Designing a nanobody against TorD

The target is the cytoplasmic chaperone TorD from Pseudomonadota.

Target sequence: MSTEITPFEALLQIVDAAGSQSKLAAALGVSSTAAWKWVQSSKRLPAEYVLTAERLYGVSRHDLRPDIYPRDYPPAGKLGRKRRDSHRLCEAAK

Starting nanobody, numbered sequentially along its chain: AVQLQASGGGFVQPGGSLRLSCAASGFTFSDYTMGWFRQAPGKEREFVSYISSKLGLTYYEDSVKGRFTISRDNSKNTVYLQMNSLRAEDTATYYCAAARRLSRSAEYWDYWGQGTQVTVSS

A model of the two together, with the target as the first chain:
């Protein structure tokens, strides 16, 4: 638990990837005020936008909302291990 | 080869200030979150602060919030930590690090500097 990225950290990643809170809001089809409230108050992305954010920005549903999309143990190697582009570019050890 | 060169540590009295610098090379600095961790003797390495790659979004551990300020200069490939109102418990080796994602957990950081010692004592 303590070694995992928090939902707030994941939310900030999609804001950064979008370029601004306003751009994130536009991409998800919500008001800028809604995105602002996520960052300031709820500290997590609402459930209905999680899969869209994962598709647009590459931030995992398991990081954005682990309460809805729990991480498997062992890690999702049996379910989603085939991340060839990420695996090849980010890991020199492979 | 990736290098993170931390500097600016030293000996300072309680209430004093120091500014740490970390010069980076060997990777695209503007694509990485930069951060600072610290480790006191006999303790686990702990998160201090990070600053995101594009928007400069900052986050601080509660014990340093209001006293420390992280910043970055992408034109110099350098991240900074301004440390004010230093206390004895801030004594530690301070490490800069780089990651492709925002995290407080050390496991998610790809590259690490050698560290610079900060000692706060009268």
């Amino acid at each position: 638990m303590s070694t995992e990225i928090t939902p707030f950290e994941a939310l900030l990643q999609i804001v950064d990837a979008a370029g601004s809170q306003s751009k994130l809001a536009a991409a998800l089809g919500v008001s800028s005020t809604a995105a602002w409230k996520w960052v300031q108050s709820s500290k997590r992305l609402p459930a209905e936008y999680v899969l869209t954010a994962e598709r647009l920005y590459g931030v995992s549903r398991h990081d954005l909302r682990p309460d809805i999309y729990p991480r498997d143990y062992p890690p999702a190697g049996k379910l989603g291990r085939k991340r060839r582009d990420s695996h090849r570019l980010c890991e020199a050890a492979k | 080869a990736v290098q993170l060169q931390a500097s600016g540590g030293g000996f300072v009295q309680p209430g004093g200030s120091l500014r740490l610098s970390c010069a980076a090379s060997g990777f695209t600095f503007s694509d990485y979150t930069m951060g600072w961790f610290r480790q006191a003797p006999g303790k686990e390495r702990e998160f201090v602060s990070y600053i995101s790659s594009k928007l400069g979004l900052t986050y601080y551990e509660d014990s340093v919030k209001g006293r420390f300020t992280i910043s970055r200069d992408n034109s110099k490939n350098t991240v900074y930590l301004q440390m004010n109102s230093l206390r004895a418990e801030d004594t530690a080796t301070y490490y800069c690090a780089a990651a492709r994602r925002l995290s407080r957990s050390a496991e998610y950081w790809d590259y690490w500097g050698q560290g610079t010692q900060v000692t706060v004592s009268s």

All structures here are computer models, and the binding effects are predicted from them rather than measured.

What does Glu107Tyr, in the nanobody's CDR3 loop, do to the starting design? The variant is predicted to bind better and becomes the working design. The starting nanobody cannot be placed reliably on the target, whereas the variant settles with Tyr107 against target Cys90. An aromatic ring may offer more packing surface, but there are no earlier contacts to compare.

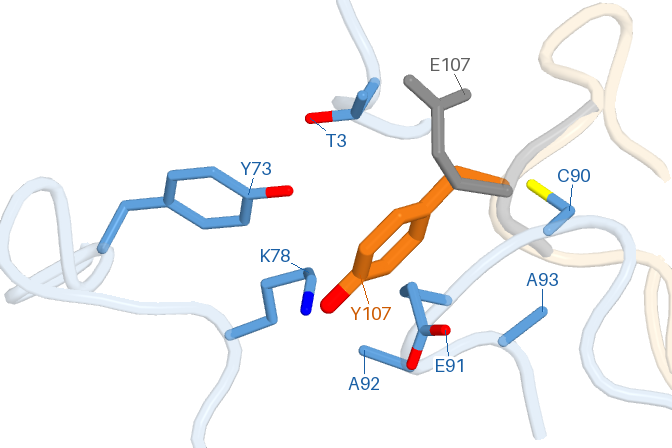
Glu107Tyr near target Cys90, with the old binder overlaid on the new pose, the old side chain gray, the new one orange and target residues blue. Dashes in these pictures mark polar contacts in a single prediction; the description keeps to bonds found in a majority of the models.

How does Arg104Trp, in the same loop, fare? Its predicted effect is strongly negative, so Arg104 stays. This arginine rests against target Met1 and forms a salt bridge with target Glu9, while the tryptophan variant finds no dependable binding position. A bulky, neutral ring is probably a poor substitute for a positive charge beside an acid.

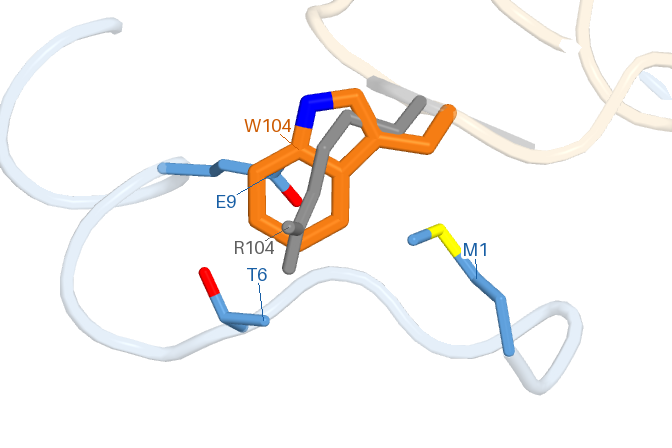
Arg104Trp overlaid on the earlier pose, with target Met1, Thr6 and Glu9.

What follows from Ser53Pro in CDR2? The nanobody is predicted to bind better, and Pro53 joins the working design. Serine's hydrogen bond to target Asp16 gives way to proline packing on the same residue. The nanobody shifts, and its Arg104 leaves target Met1. These contacts do not explain the gain, though proline may hold the loop in a useful shape.

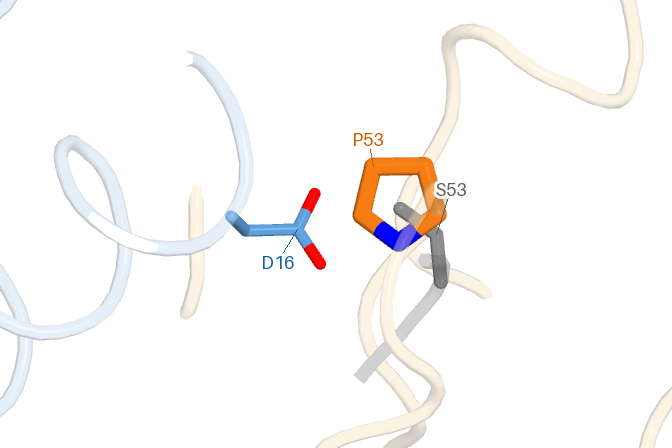
Ser53Pro beside target Asp16.

What about a proline in CDR3, Leu102Pro? Here the predicted effect is negative, and the replacement is dropped. Leucine touches Leu12 and Gln13 on a target helix, but proline reaches only Gln13. In the altered pose, binder Arg101 trades target Ile5 and Asp63 for Gly58, binder Tyr107 loses target Thr3, and binder Tyr59 meets target Glu9. Proline's shorter reach and constrained backbone may both contribute.

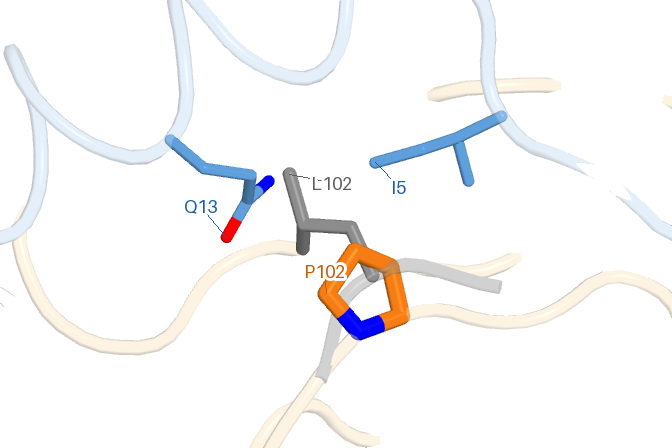
Leu102Pro with target Ile5 and Gln13, the old binder overlaid on the new pose.

How does Arg104Phe compare with the working design? It is predicted to bind far worse and is set aside. The pose moves, and the ring only grazes target Glu9, where arginine makes a salt bridge. Losing that charge pair is the likely cost.

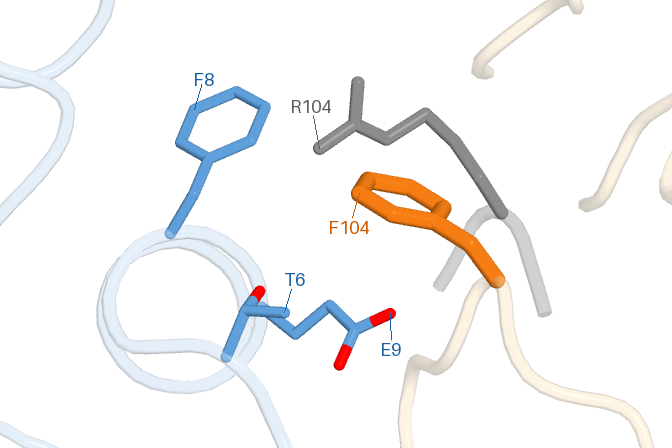
Arg104Phe with target Thr6, Phe8 and Glu9.

What happens with Ser52Ile in CDR2? The predicted effect is negative, so serine is kept. Ser52 both touches and hydrogen-bonds to target Asp16, whereas isoleucine, lacking a hydroxyl, can only touch it. Binder Leu55 and Arg101 also lose target Gly19 and Ile5, respectively, while binder Leu102 slides from target Leu12 to Ile5 and Glu9. A small polar residue seems to suit this spot.

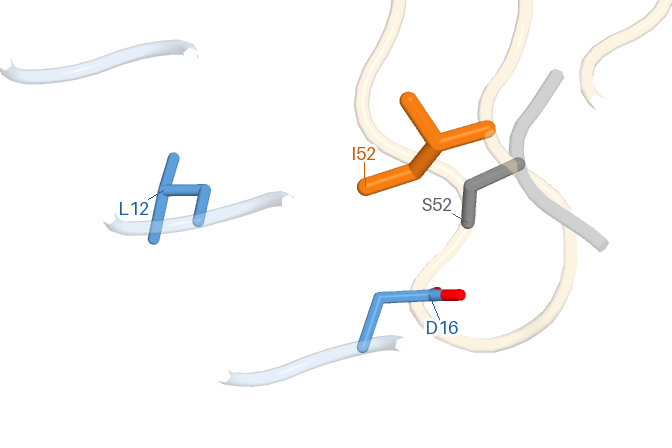
Ser52Ile with target Leu12 and Asp16.

Does removing a hydroxyl through Tyr107Phe matter? Predicted binding is essentially unchanged, and the working design retains tyrosine. As the pose adjusts, the ring moves from target Thr3 to Ala76 and Gly77. Such an easy exchange of partners suggests that neither the hydroxyl nor the Thr3 contact is essential.

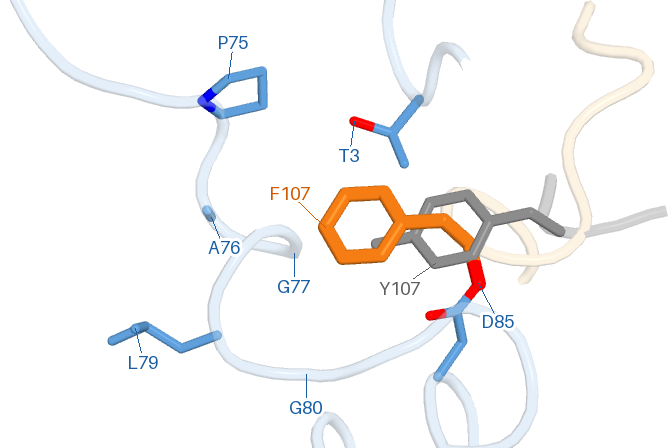
Tyr107Phe with target residues including Thr3, Ala76 and Gly77.

How does a polar replacement, Arg104Asn, perform? This variant is predicted to bind worse and is not kept. The nanobody shifts, and the salt bridge to target Glu9 dwindles to a glancing contact. Asparagine is short and uncharged, so polarity alone apparently cannot stand in for arginine's reach and charge.

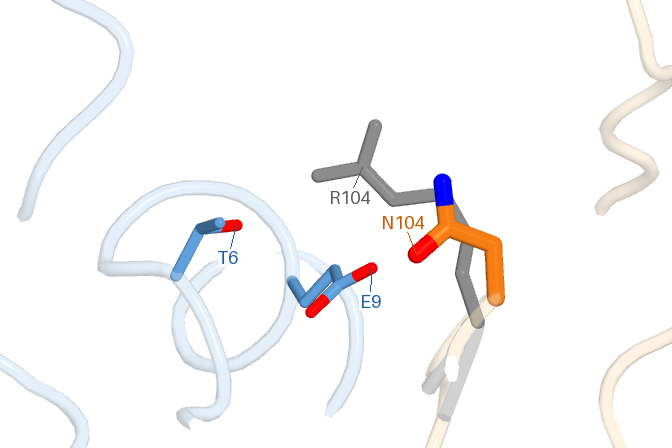
Arg104Asn with target Thr6 and Glu9.

What does Arg101Trp do in CDR3? The predicted effect is large and negative, leaving the working design as it is. Arg101 lies against target Ile5 and forms a salt bridge with target Asp63. With tryptophan, no reliable complex emerges, so the cause is uncertain, but the broad, rigid ring may not fit here.

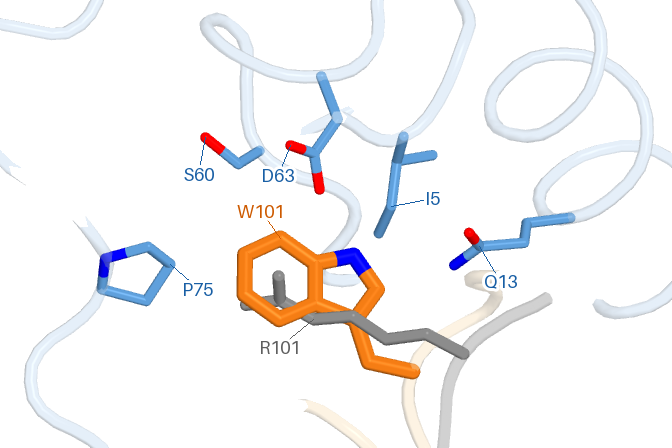
Arg101Trp overlaid on the earlier pose, with target Ile5, Gln13 and Asp63.

What comes of shrinking a CDR3 side chain with Tyr108Ser? The predicted effect is about neutral, and Tyr108 remains. Tyrosine hydrogen-bonds to the backbone of target Thr3 and packs against Thr3 and Ile5, while serine makes no lasting contact. Binder Arg101, Leu102 and Tyr107 also lose target Ile5, Leu12 and Thr3, respectively. New packing in the shifted pose may compensate, as binder Tyr59, Leu102 and Arg104 pick up target Glu9, Ile5 and Thr3.

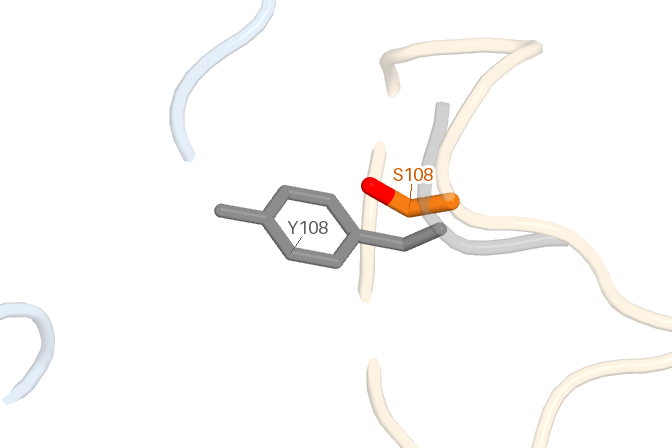
Tyr108Ser, the old binder overlaid on the new pose, with no target residue near enough to draw.

How does the nanobody respond to Pro53His? It is predicted to bind much worse, so proline is retained. Pro53 sits against target Asp16, but the histidine variant has no trustworthy pose. Since serine and proline both allow a stable placement, this part of CDR2 may need a compact residue.

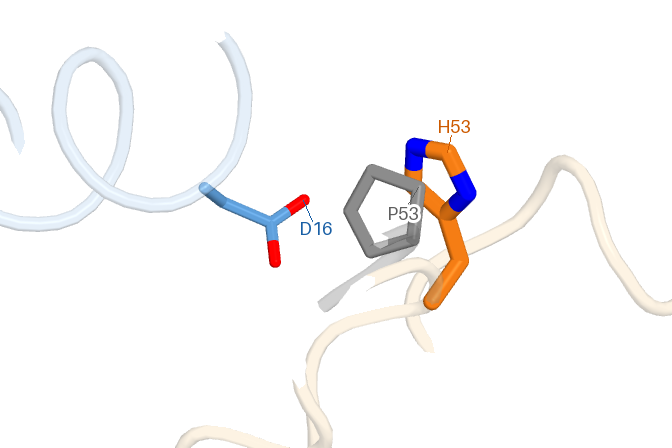
Pro53His beside target Asp16.

What is the result of Leu57Tyr, further along CDR2? This round has a strongly positive predicted effect, and Tyr57 enters the working design. Leucine touches only target Leu12, whereas tyrosine spans Leu12, Val15 and Asp16, neighbors on one face of the helix. The pose changes too: binder Pro53 and Lys54 stop packing against target Asp16, binder Arg101 leaves target Ile5, and binder Arg104 gains target Thr3. The ring's broader coverage of the helix plausibly outweighs the losses.

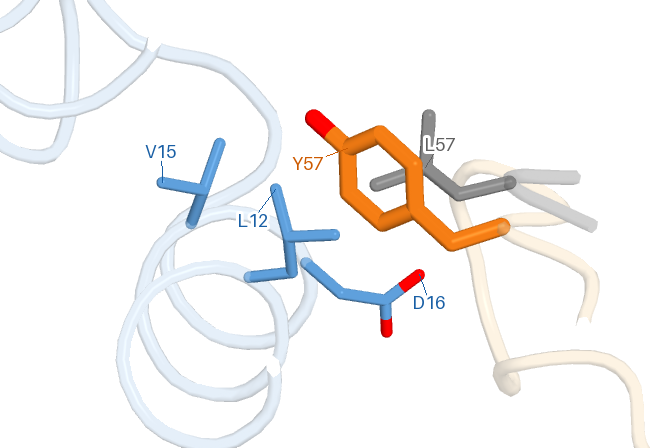
Leu57Tyr with target Leu12, Val15 and Asp16.

What happens when Tyr50Lys adds a positive charge to CDR2? The variant is predicted to bind far worse and is discarded. Tyrosine's hydrogen bond to target Glu9 becomes a salt bridge, but the nanobody moves and its Arg101 loses the bridge to target Asp63. Binder Arg104 already pairs with Glu9, so another cation may add little, while the tyrosine ring may help support the interface.

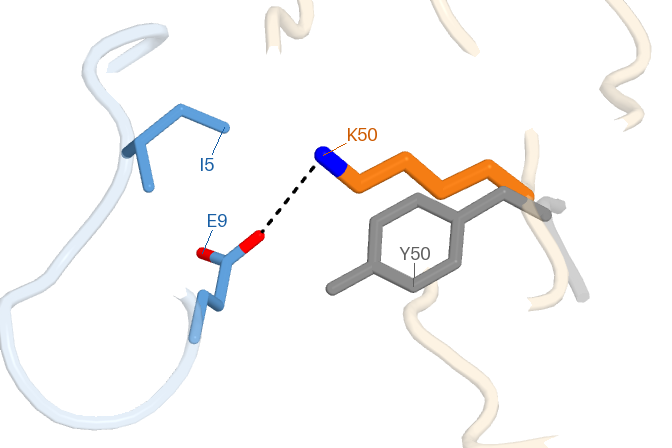
Tyr50Lys with target Ile5 and Glu9.

What does restoring a starting residue, Tyr107Glu, do now? Predicted binding stays about level, and tyrosine is carried forward. In the working design, Tyr107 leans on target Arg81 and hydrogen-bonds to the backbone of Arg81 and Lys82. Glutamate holds no consistent contact. The early advantage of tyrosine seems to have faded, perhaps because the revised CDR2 now anchors the nanobody.

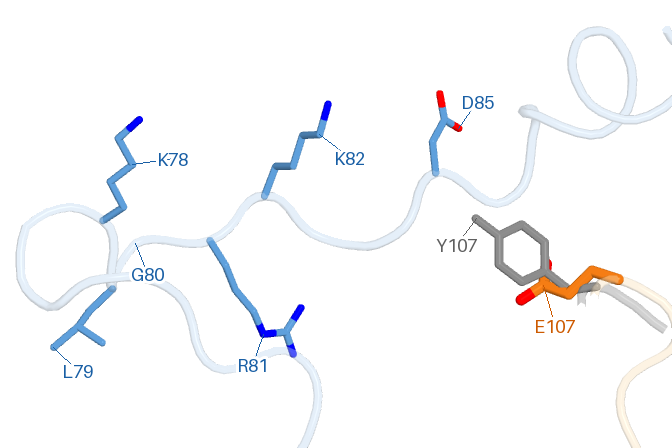
Tyr107Glu with target residues including Arg81 and Lys82.

How does Arg101Leu turn out? The nanobody is predicted to bind better, and this becomes the working design. The salt bridge to target Asp63 disappears, and leucine instead nestles against target Thr3 and Gln13. In the new pose, Thr3 loses binder Arg104 but gains a backbone hydrogen bond from binder Leu102 and packing from binder Ser103 and Tyr108. Unlike tryptophan, a medium-sized aliphatic residue seems to let CDR3 close around the target's N-terminal segment.

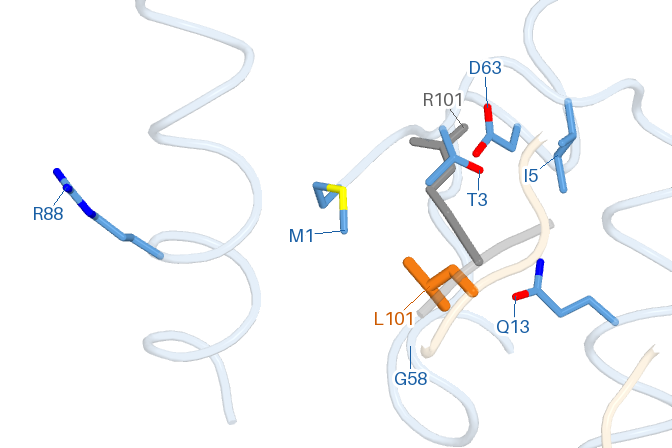
Arg101Leu with target residues including Thr3, Gln13 and Asp63.

What does Ser52Tyr bring? Its predicted effect is negative, and Ser52 stays. Tyrosine gives up serine's hydrogen bond to target Asp16, bonds to the backbone of target Glu9, and covers target Leu12, Gln13 and Asp16. Binder Pro53 and Lys54 also regain packing on Asp16. However, binder Leu101 loses target Thr3, and binder Leu102 loses its backbone hydrogen bonds to target Thr3 and Gln13. The larger residue appears to gain local contact at the expense of CDR3.

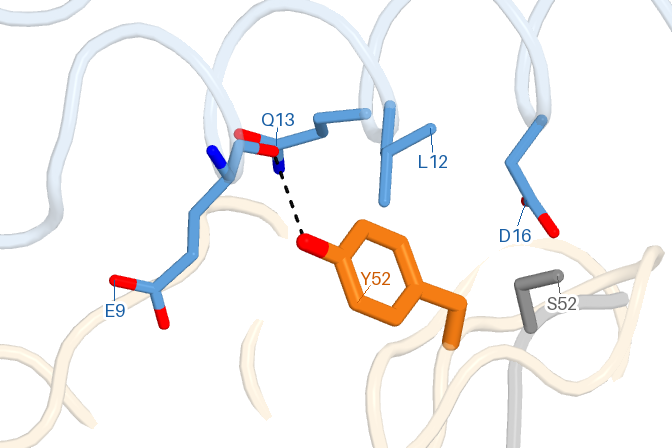
Ser52Tyr with target Glu9, Leu12, Gln13 and Asp16.

What is the effect of Tyr107Arg? The variant is predicted to bind about equally well, so the working design keeps tyrosine. The pose shifts, and packing against target Arg83 is exchanged for a salt bridge with target Glu4. This again suggests a tolerant position with no fixed partner.

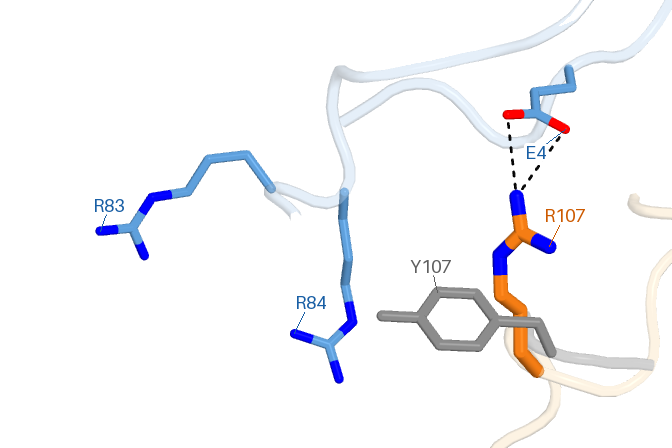
Tyr107Arg with target Glu4, Arg83 and Arg84.

The best design overall carries Ser53Pro + Leu57Tyr + Arg101Leu + Glu107Tyr. It is predicted to bind far better than the starting nanobody, and its interface is modelled with confidence.

Final sequence: AVQLQASGGGFVQPGGSLRLSCAASGFTFSDYTMGWFRQAPGKEREFVSYISPKLGYTYYEDSVKGRFTISRDNSKNTVYLQMNSLRAEDTATYYCAAARLLSRSAYYWDYWGQGTQVTVSS

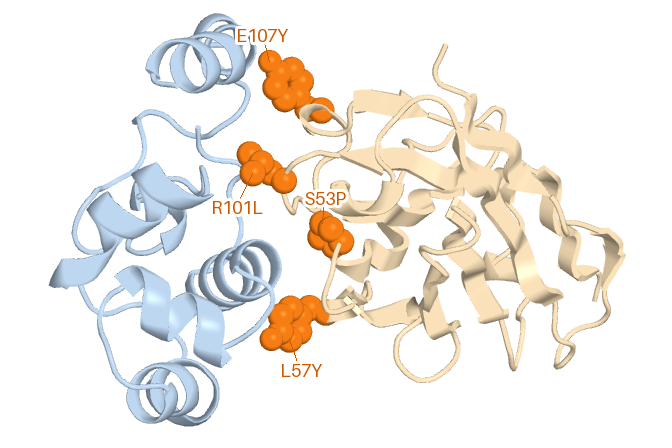
The whole final complex, with the target pale blue, the binder pale orange and side chains that differ from the start as orange spheres.

The predictions favor a binder that holds the target's helix from Glu9 to Asp16 together with the N-terminal segment around Thr3. In CDR2, they favor a broad ring, Tyr57, across target Leu12, Val15 and Asp16, a small hydrogen-bonding Ser52 at Asp16, and a compact Pro53. Target Glu9 is best served by a hydrogen bond from binder Tyr50 and a salt bridge from binder Arg104. In CDR3, the aliphatic Leu101 and Leu102 suit the patch formed by target Thr3, Ile5 and Gln13. Binder Lys54, Leu55, Tyr59 and Ser103 also make modelled contacts, but their preferences are untested. Binder position 107 accepts varied side chains once the interface is established, and position 108 tolerates serine in the one round that tests it.

On the binder, the predictions argue against neutral residues at 104, bulky ones at 52 or 53, tryptophan at 101, proline at 102 and lysine at 50. They favor a new salt bridge or extra packing only when the rest of the interface holds together around it.